A nanobody against an IS200/IS605 family transposase

The starting design was a 114-residue nanobody set against a mostly helical surface of an IS200/IS605 family transposase from Luteolibacter. All structures and effects on binding here are computational predictions, not measurements.

Target: MPSTHLALHIHVVFSTKDRQPLIHANWRDRLHAYLGGVAKQLEVVPEAIGGVADHVHLLLGIPATVALAPVVRGIKAVSSRWVHEEIGLTKFSWQEGYGAVSVSLPTADG

Starting binder: QVQLVESGGGLVQVGGSLRLSCVVSGSITYPLIIGWYRQAPGKRREMVADIEILGLARYAGSVKGRFTISRDNAKKTSYLQMNNVKPEDTGVYYCRLILDGTYWGQGTQVTVSS

Folding the sequences together gives this model.
Amino acid sequence: MPSTHLALHIHVVFSTKDRQPLIHANWRDRLHAYLGGVAKQLEVVPEAIGGVADHVHLLLGIPATVALAPVVRGIKAVSSRWVHEEIGLTKFSWQEGYGAVSVSLPTADG
Amino acid sequence: QVQLVESGGGLVQVGGSLRLSCVVSGSITYPLIIGWYRQAPGKRREMVADIEILGLARYAGSVKGRFTISRDNAKKTSYLQMNNVKPEDTGVYYCRLILDGTYWGQGTQVTVSS
């Protein structure tokens, strides 16, 4: 099959500071949509985004030419600002760091 | 290497309008936040407005309702539309990148005359 697409599929997880349950259900979906929009602007593909009150997880399709660390740093930084400005939760912050694991996509024969 | 170039400054009458532009060039691919700051003679440089990569803007209280910031991500450019200008808007206007390191433009002079 003639394809030159080279992408990594990375499962990224990061948590609120001290795992405080700050991401309330009434705006959680808005946060997830925002994270997806930012990822797209950074030229990564947001394949799945979810989470609960104290963390988010993102399955990102990342082109081989894109470094992961700056992408995650950017997503965290602008989303923290978004929570401050749009939600009004000025105490909100992310915990330093993130987890990342490369994943294999399921095959059709699965 | 990253460069920011402001343009559009000049003399404008009180109550008038002026549009500033900031073009980002060089090795940065996706400016996360582009900000506009200004410095009047003898004063500290102060935030005027900034805009993040999805278009969410913030404004200093002194310009809210009169200035509008926007950006064109394809051109890596931010615009500051200054309407109903006042004498206190006089100063050198700088653009900067935020969250992408410490990068400033060289500034463009805006002078509001009565």

Residues are numbered sequentially along each chain, without an antibody numbering scheme, and every change is to the binder.

In CDR2, Leu54 lay across the target's Tyr34, Gly37, Val38 and Gln41, and Glu52 hydrogen-bonded to Tyr34. The binder's Asp50, Glu52, Leu56 and Arg58 surrounded the target's Arg81. In CDR1, Tyr30 met the target's Leu42 and Glu43, and Leu32 its Gly74 and Val78. Leu99 of CDR3 rested on the target's Ala77.

Design 1. With Tyr30 to His, Glu52 to Asp and Arg58 to Ser, predicted affinity improved over the starting design. His30 kept the tyrosine's contacts and added a hydrogen bond to the backbone of the target's Gln41. The shorter Asp52 still bonded to the target's Tyr34, while gaining Val78 and a salt bridge with Arg81. Ser58 gave up a salt bridge with the target's Glu85 but removed a positive charge beside Arg81. All three changes were carried forward, their separate contributions unknown.

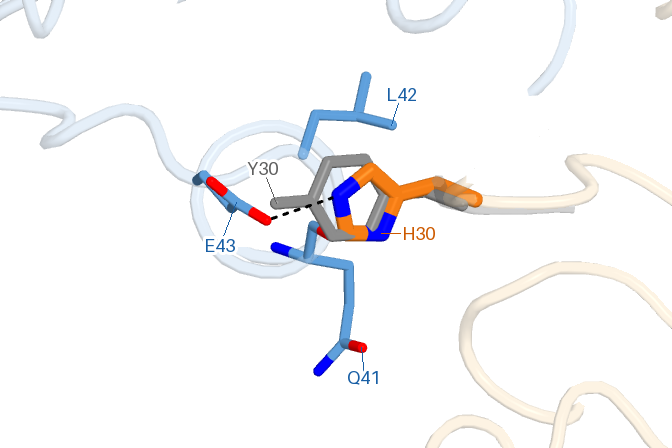
Tyr30 to His, with the old side chain gray, the new one orange and the target's Gln41, Leu42 and Glu43 blue. Here and below, any dashes link polar atoms that lie close in one sampled model; the text goes by what most predictions agree on, which may be fewer bonds.

Design 2. Asp50 to Phe and Ser58 to Gly amounted to a large predicted setback against design 1, the best design so far. No reliable binding arrangement emerged. Ser58 had only grazed the target, so the likelier cost was Asp50's salt bridge with the target's Arg81, which phenylalanine cannot make.

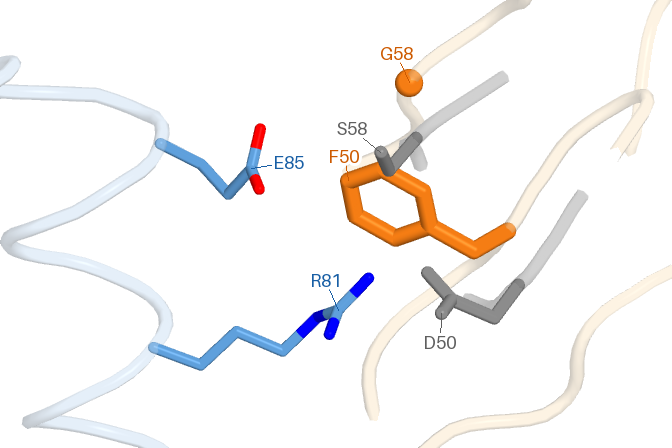
Asp50 to Phe and Ser58 to Gly near the target's Arg81 and Glu85.

Design 3. Asp52 to Leu and Leu54 to Val left the nanobody a much weaker predicted binder, with its placement uncertain. Leucine cannot supply Asp52's polar bonds to the target's Tyr34 and Arg81, and the shorter valine may have covered less of the patch around Gly37.

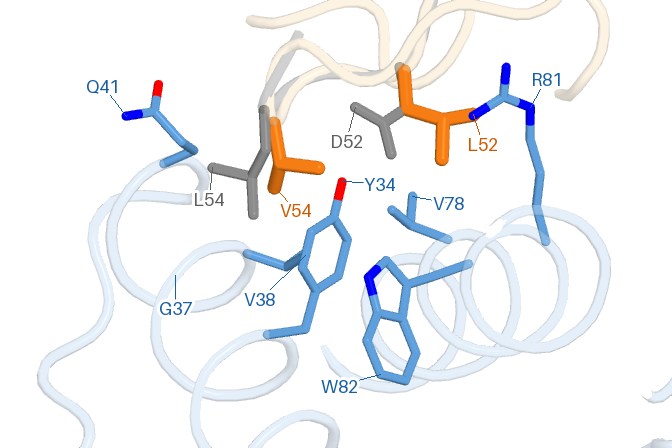
Asp52 to Leu and Leu54 to Val, overlaid on the earlier pose, near the target's Tyr34, Gly37, Val38 and Arg81.

Design 4. Carrying Asp50 to Tyr, Asp52 to Ser, Ile53 to Val and Ser58 to Gly, the binder was expected to attach far less firmly. It found no dependable position. Both acids that paired with the target's Arg81 were gone, a plausible cause.

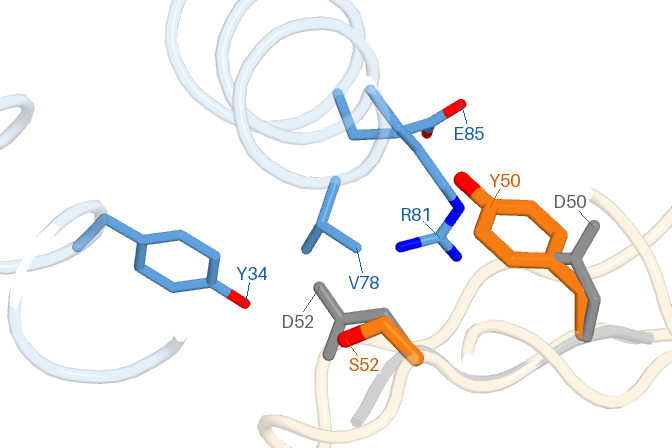
Asp50 to Tyr and Asp52 to Ser, overlaid on the earlier pose, near the target's Tyr34 and Arg81.

Design 5. The variant with Ile51 to Ala, Leu56 to Thr, Ser58 to Leu and Leu99 to Thr badly underperformed the best design so far in predicted binding. Its placement was unresolved. Leu56 had lain against the target's Trp82 and Glu86, and a smaller, polar threonine may have filled that space poorly.

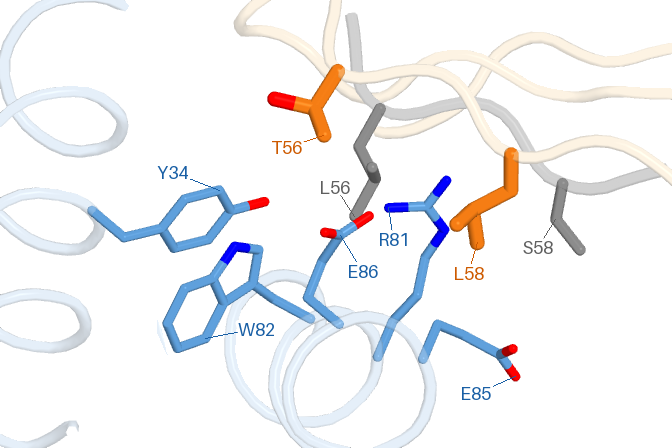
Leu56 to Thr and Ser58 to Leu near the target's Arg81, Trp82, Glu85 and Glu86.

Design 6. After His30 to Phe and Ser58 to Tyr, computed affinity diminished sharply. Phe30 still touched the target's Leu42 and Glu43, but its nonpolar ring lost the histidine's hydrogen bonds. Tyr58 gained a hydrogen bond to the target's Glu86, yet Asp52's salt bridge and Leu56's backbone hydrogen bond, both to the target's Arg81, disappeared. The bulky ring may have disturbed that cluster.

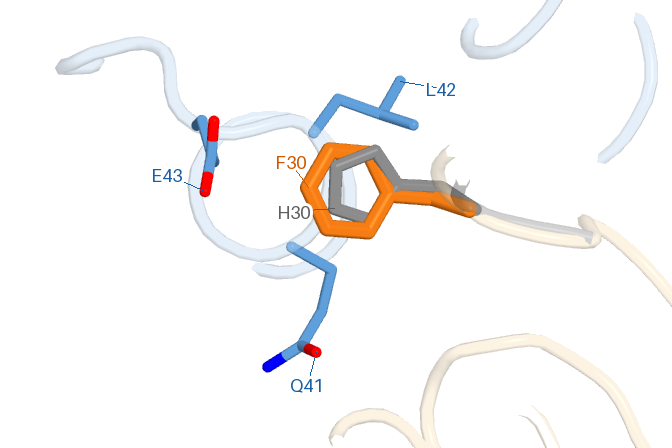
His30 to Phe beside the target's Gln41, Leu42 and Glu43.

Design 7. His30 to Tyr and Asp50 to Tyr were a major predicted setback. The binder could not be placed with confidence. Tyr30 had been compatible with the starting arrangement, so suspicion fell mainly on losing Asp50's charge beside the target's Arg81.

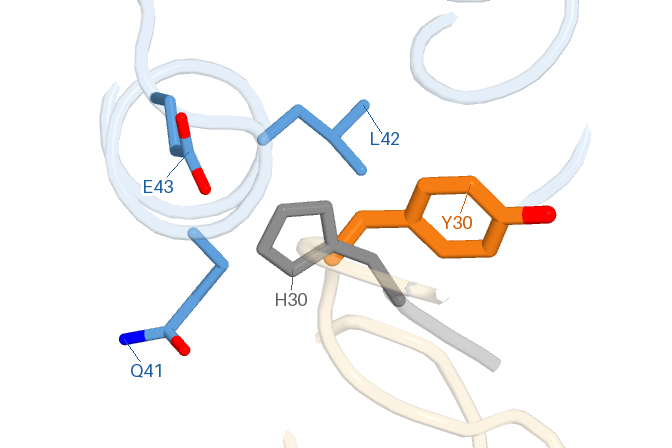
His30 to Tyr, overlaid on the earlier pose, beside the target's Gln41, Leu42 and Glu43.

Design 8. His30 to Tyr, Leu54 to Ile, Ile98 to Asp and Leu99 to Ser made for a far weaker binder in the prediction. Tyr30 kept only the target's Leu42, Ile54 no longer reached its Gln41, and Ser99 let go of its Ala77. Asp98, like the isoleucine before it, made no lasting contact. The binder's Leu56 also lost its hold on the target's Arg81 and Trp82, so isoleucine's earlier branch point may have shifted CDR2.

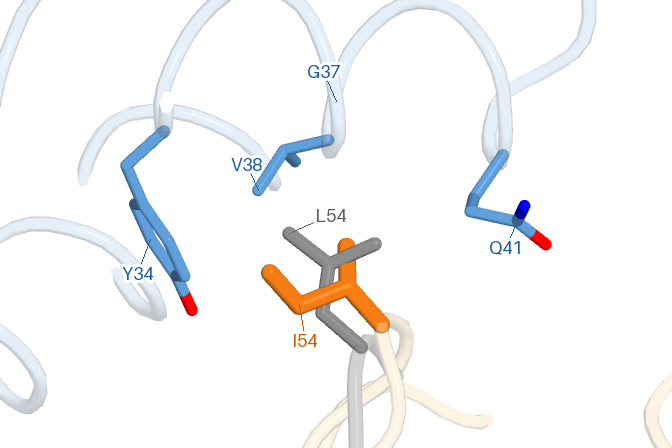
Leu54 to Ile against the target's Tyr34, Gly37, Val38 and Gln41.

Design 9. With Asp50 to Glu, Ile53 to Asn and Leu56 to Tyr, the binder was modelled to attach much less firmly. No trustworthy complex emerged. Glutamate kept the charge but added length, perhaps misplacing it against the target's Arg81. Asn53 put a polar group where isoleucine had met the target's Val38, and Tyr56 added bulk near its Trp82.

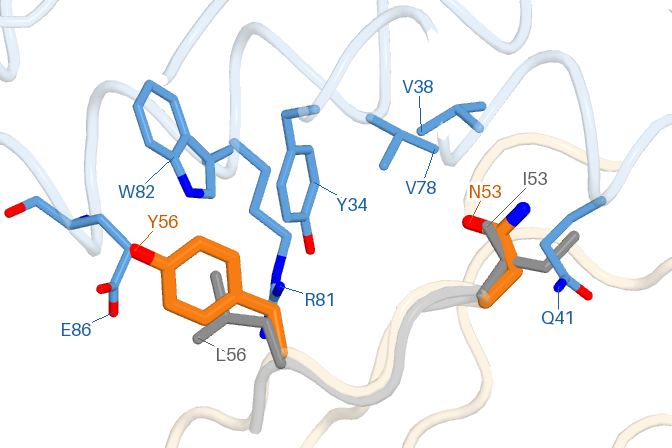
Leu56 to Tyr and Ile53 to Asn, overlaid on the earlier pose, near the target's Val38, Gln41, Trp82 and Glu86.

Design 10. Predicted binding of the Leu32 to Met and Ile51 to Gln variant fell far below the best design so far. Its position was uncertain. Leu32 had nestled against the target's Leu42, Gly74 and Val78, where flexible methionine might fit less snugly. Ile51 had hardly met the target, so contacts say little about its role.

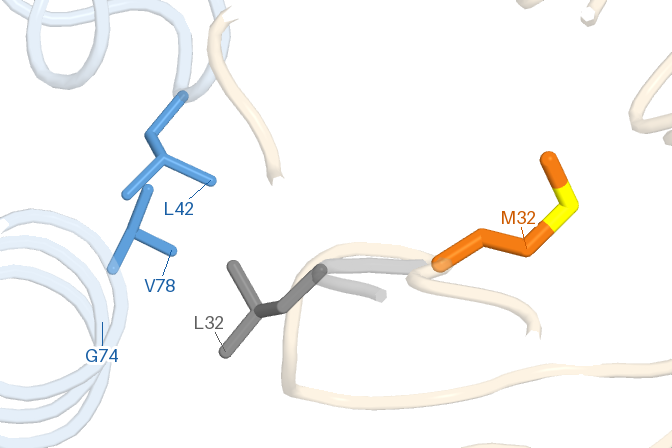
Leu32 to Met, overlaid on the earlier pose, near the target's Leu42, Gly74 and Val78.

Design 11. With His30 to Phe, Ile33 to Lys and Ile53 to Val, predicted affinity dropped steeply. Phe30 again lacked the hydrogen bonds, and Val53 lost the target's Val38. Lys33 paired with the target's Glu85 but put a positive charge near its Arg81, whose salt bridges with the binder's Asp50 and Asp52 both vanished. The lysine probably upset that charge network.

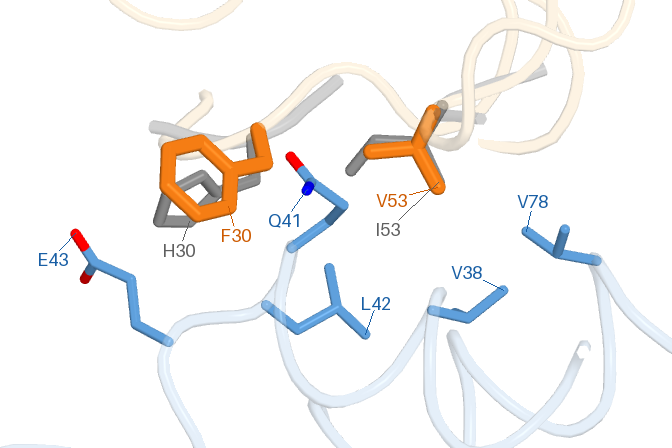
His30 to Phe and Ile53 to Val near the target's Val38, Gln41, Leu42 and Glu43.

Design 12. Ile33 to Leu and Ala57 to Ser were a predicted setback, though not a drastic one. Leu33 leaned more fully on the target's Arg81, while Ser57 made no stable contact. The binder's Leu99 gained the target's Val78, but Leu32 and Asp52 lost it, and His30 lost its bond to the target's Gln41 backbone. The interface seemed to have shifted.

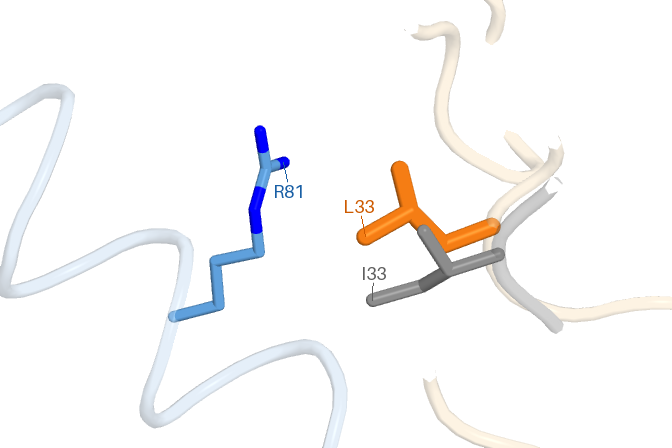
Ile33 to Leu beside the target's Arg81.

Design 13. Asp52 to Ala, Ile53 to Leu, Ala57 to Ser and Ser58 to Thr left a much weaker predicted binder, without a credible placement. Alanine could not replace Asp52's bonds to the target's Tyr34 and Arg81, probably the greatest loss among these changes.

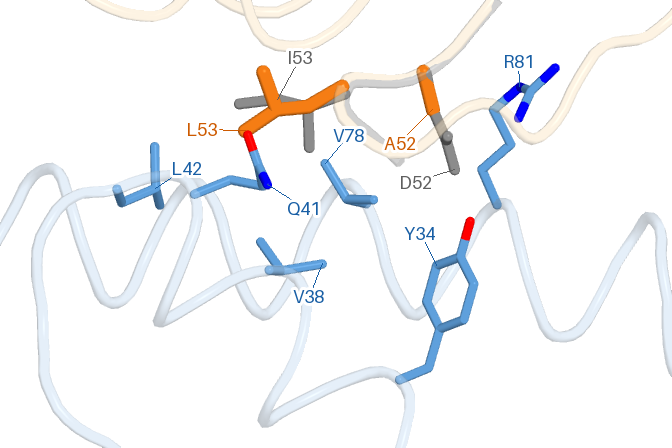
Ile53 to Leu and Asp52 to Ala, overlaid on the earlier pose, near the target's Tyr34, Val38, Gln41 and Arg81.

Design 14. Carrying Thr29 to Arg and Ser58 to Arg, the binder was expected to attach more firmly than design 1. Position 29 in CDR1 had no persistent contact before or after. Arg58 regained its salt bridge with the target's Glu85, despite the like charge of Arg81 nearby. This suggested that removing Arg58 had not driven the gain in design 1. Both changes were kept, making this the best design so far.

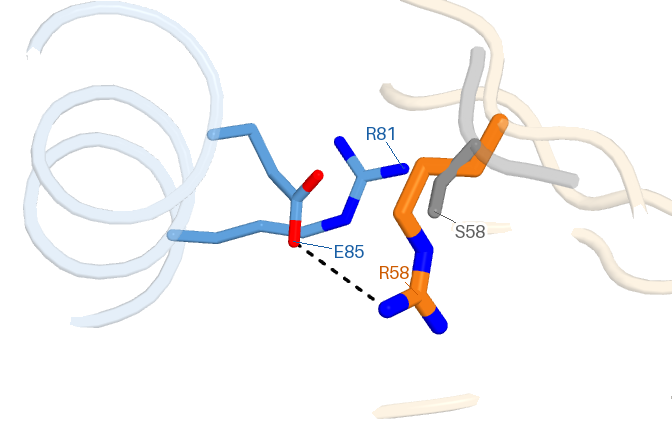
Ser58 to Arg beside the target's Arg81 and Glu85.

Design 15. The variant with Ile34 to Met, Leu54 to Ala, Leu56 to Phe and Arg58 to Ser greatly underperformed design 14 in modelled binding. It had no settled position. Ala54 was probably too small to cover the patch around the target's Gly37, Phe56 added bulk beside its Trp82, and Ser58 could not form the salt bridge with its Glu85.

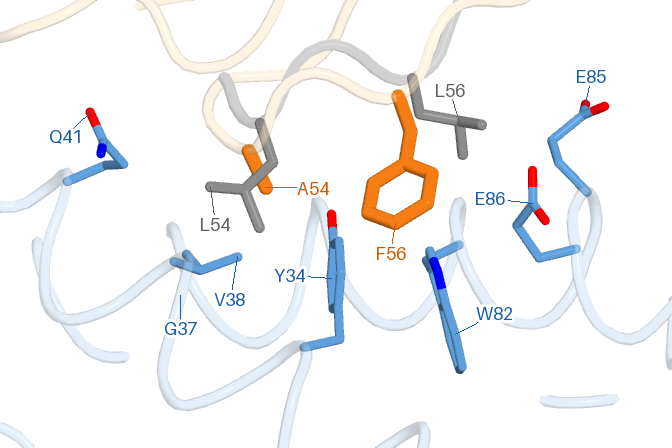
Leu56 to Phe and Leu54 to Ala near the target's Tyr34, Gly37, Val38 and Trp82.

Design 16. After Ile33 to Tyr, Asp50 to Glu and Arg58 to Trp, computed affinity diminished greatly. No convincing complex was found. All three positions had touched the target's Arg81, so two large rings and a longer acid may have crowded it.

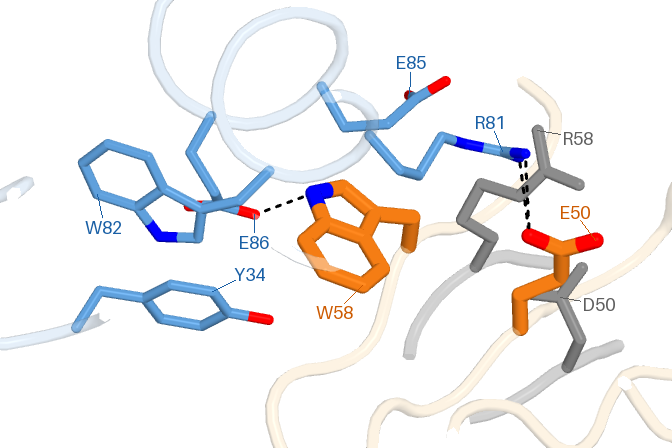
Arg58 to Trp and Asp50 to Glu near the target's Arg81, Trp82 and Glu85.

Design 17. Asp50 to Glu, Leu54 to Pro and Arg58 to Lys added up to a severe predicted setback, and the binder's placement was unclear. The charges were preserved but their geometry changed. Proline also constrains the backbone and may have bent CDR2 away from the target's Tyr34 and Val38.

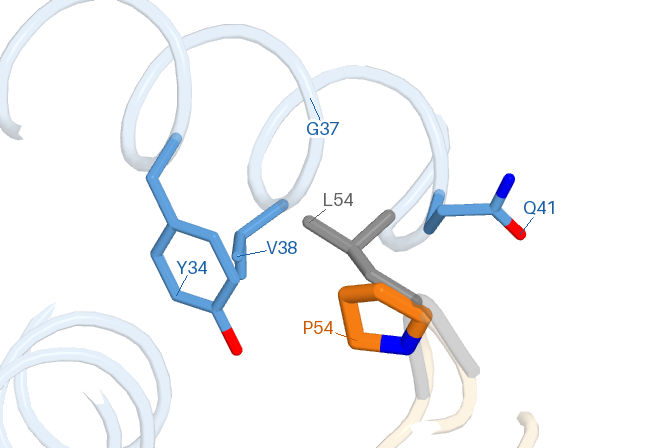
Leu54 to Pro against the target's Tyr34, Gly37, Val38 and Gln41.

Design 18. Ile34 to Met, Ile98 to Asp, Leu99 to Ser and Gly101 to Asp left the nanobody a stronger predicted binder than design 14. None of the new side chains held a lasting target contact, and position 99 lost the target's Ala77. However, the binder's unchanged Asp100 gained a salt bridge with the target's Arg73, perhaps because CDR3 settled differently. Asp98 and Ser99 had also appeared in design 8, so their effect may depend on context. All four changes were carried forward.

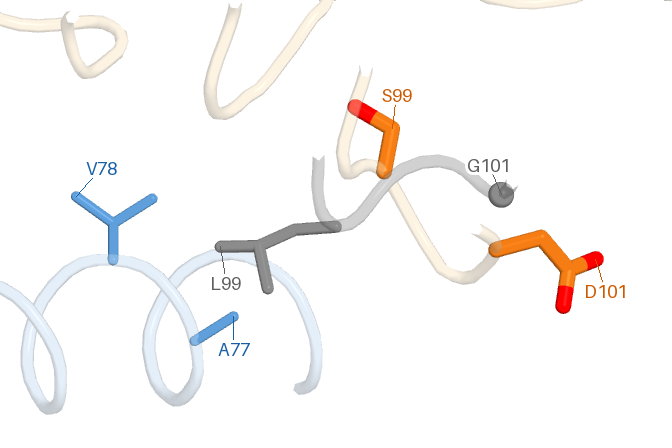
Leu99 to Ser and Gly101 to Asp near the target's Ala77 and Val78.

Design 19. With His30 to Glu, Leu32 to His, Ile53 to Leu and Leu54 to Asn, the binder was predicted to attach far less firmly than design 18. It adopted a different orientation. His32 and Asn54 lost the leucines' contacts, Leu53 lay on the target's Gly74 and Val78, and Glu30 made a backbone hydrogen bond with its Arg73. Polar replacements at two hydrophobic anchors, plus an acid where His30 had faced the target's Glu43, plausibly dislodged the binder.

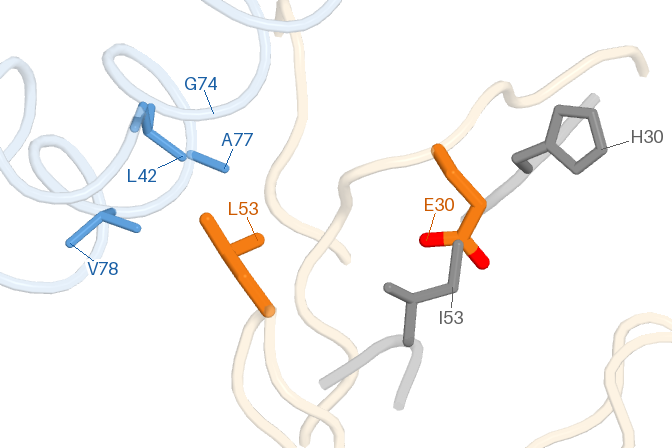
Ile53 to Leu and His30 to Glu, with the old binder overlaid on the new pose, near the target's Leu42, Gly74, Ala77 and Val78.

Design 18 was the best overall, with a confidently modelled interface and far better predicted binding than the start. In its final model, the binder's Arg29 also formed a salt bridge with the target's Glu43.

Final binder: QVQLVESGGGLVQVGGSLRLSCVVSGSIRHPLIMGWYRQAPGKRREMVADIDILGLARYAGSVKGRFTISRDNAKKTSYLQMNNVKPEDTGVYYCRLDSDDTYWGQGTQVTVSS

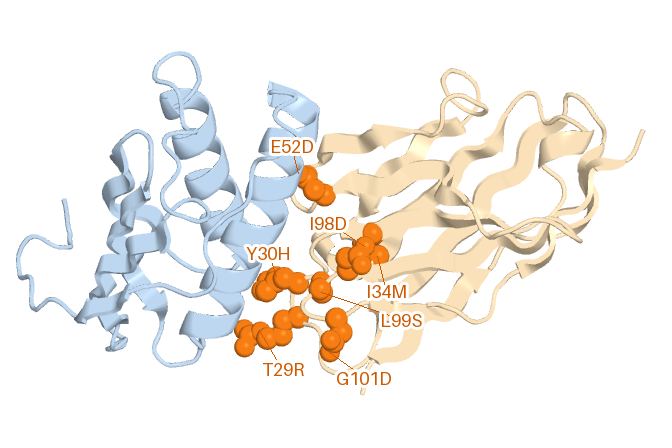
The final complex, with the target pale blue, the binder pale orange and side chains that differ from the start as orange spheres.

The predictions favored short acids at binder positions 50 and 52 to hold the target's Arg81, with Asp52 also bonding to Tyr34. They favored aliphatic side chains on the neighboring helical surface: Leu54 over the target's Gly37 and Val38, Ile53 beside it, Leu32 on Gly74 and Val78, and Leu56 against Trp82. His30 suited the target's Gln41 and Glu43 by combining a ring with hydrogen bonding. Around the edges, the binder's Arg29, Arg58 and Asp100 met opposite charges.

The predictions disfavored replacing Asp50, even with glutamate, reshaping Leu54, making the hydrophobic anchors polar, and placing aromatic rings or a lysine near the target's Arg81. Since every design combined changes, these preferences remain inferences about individual positions.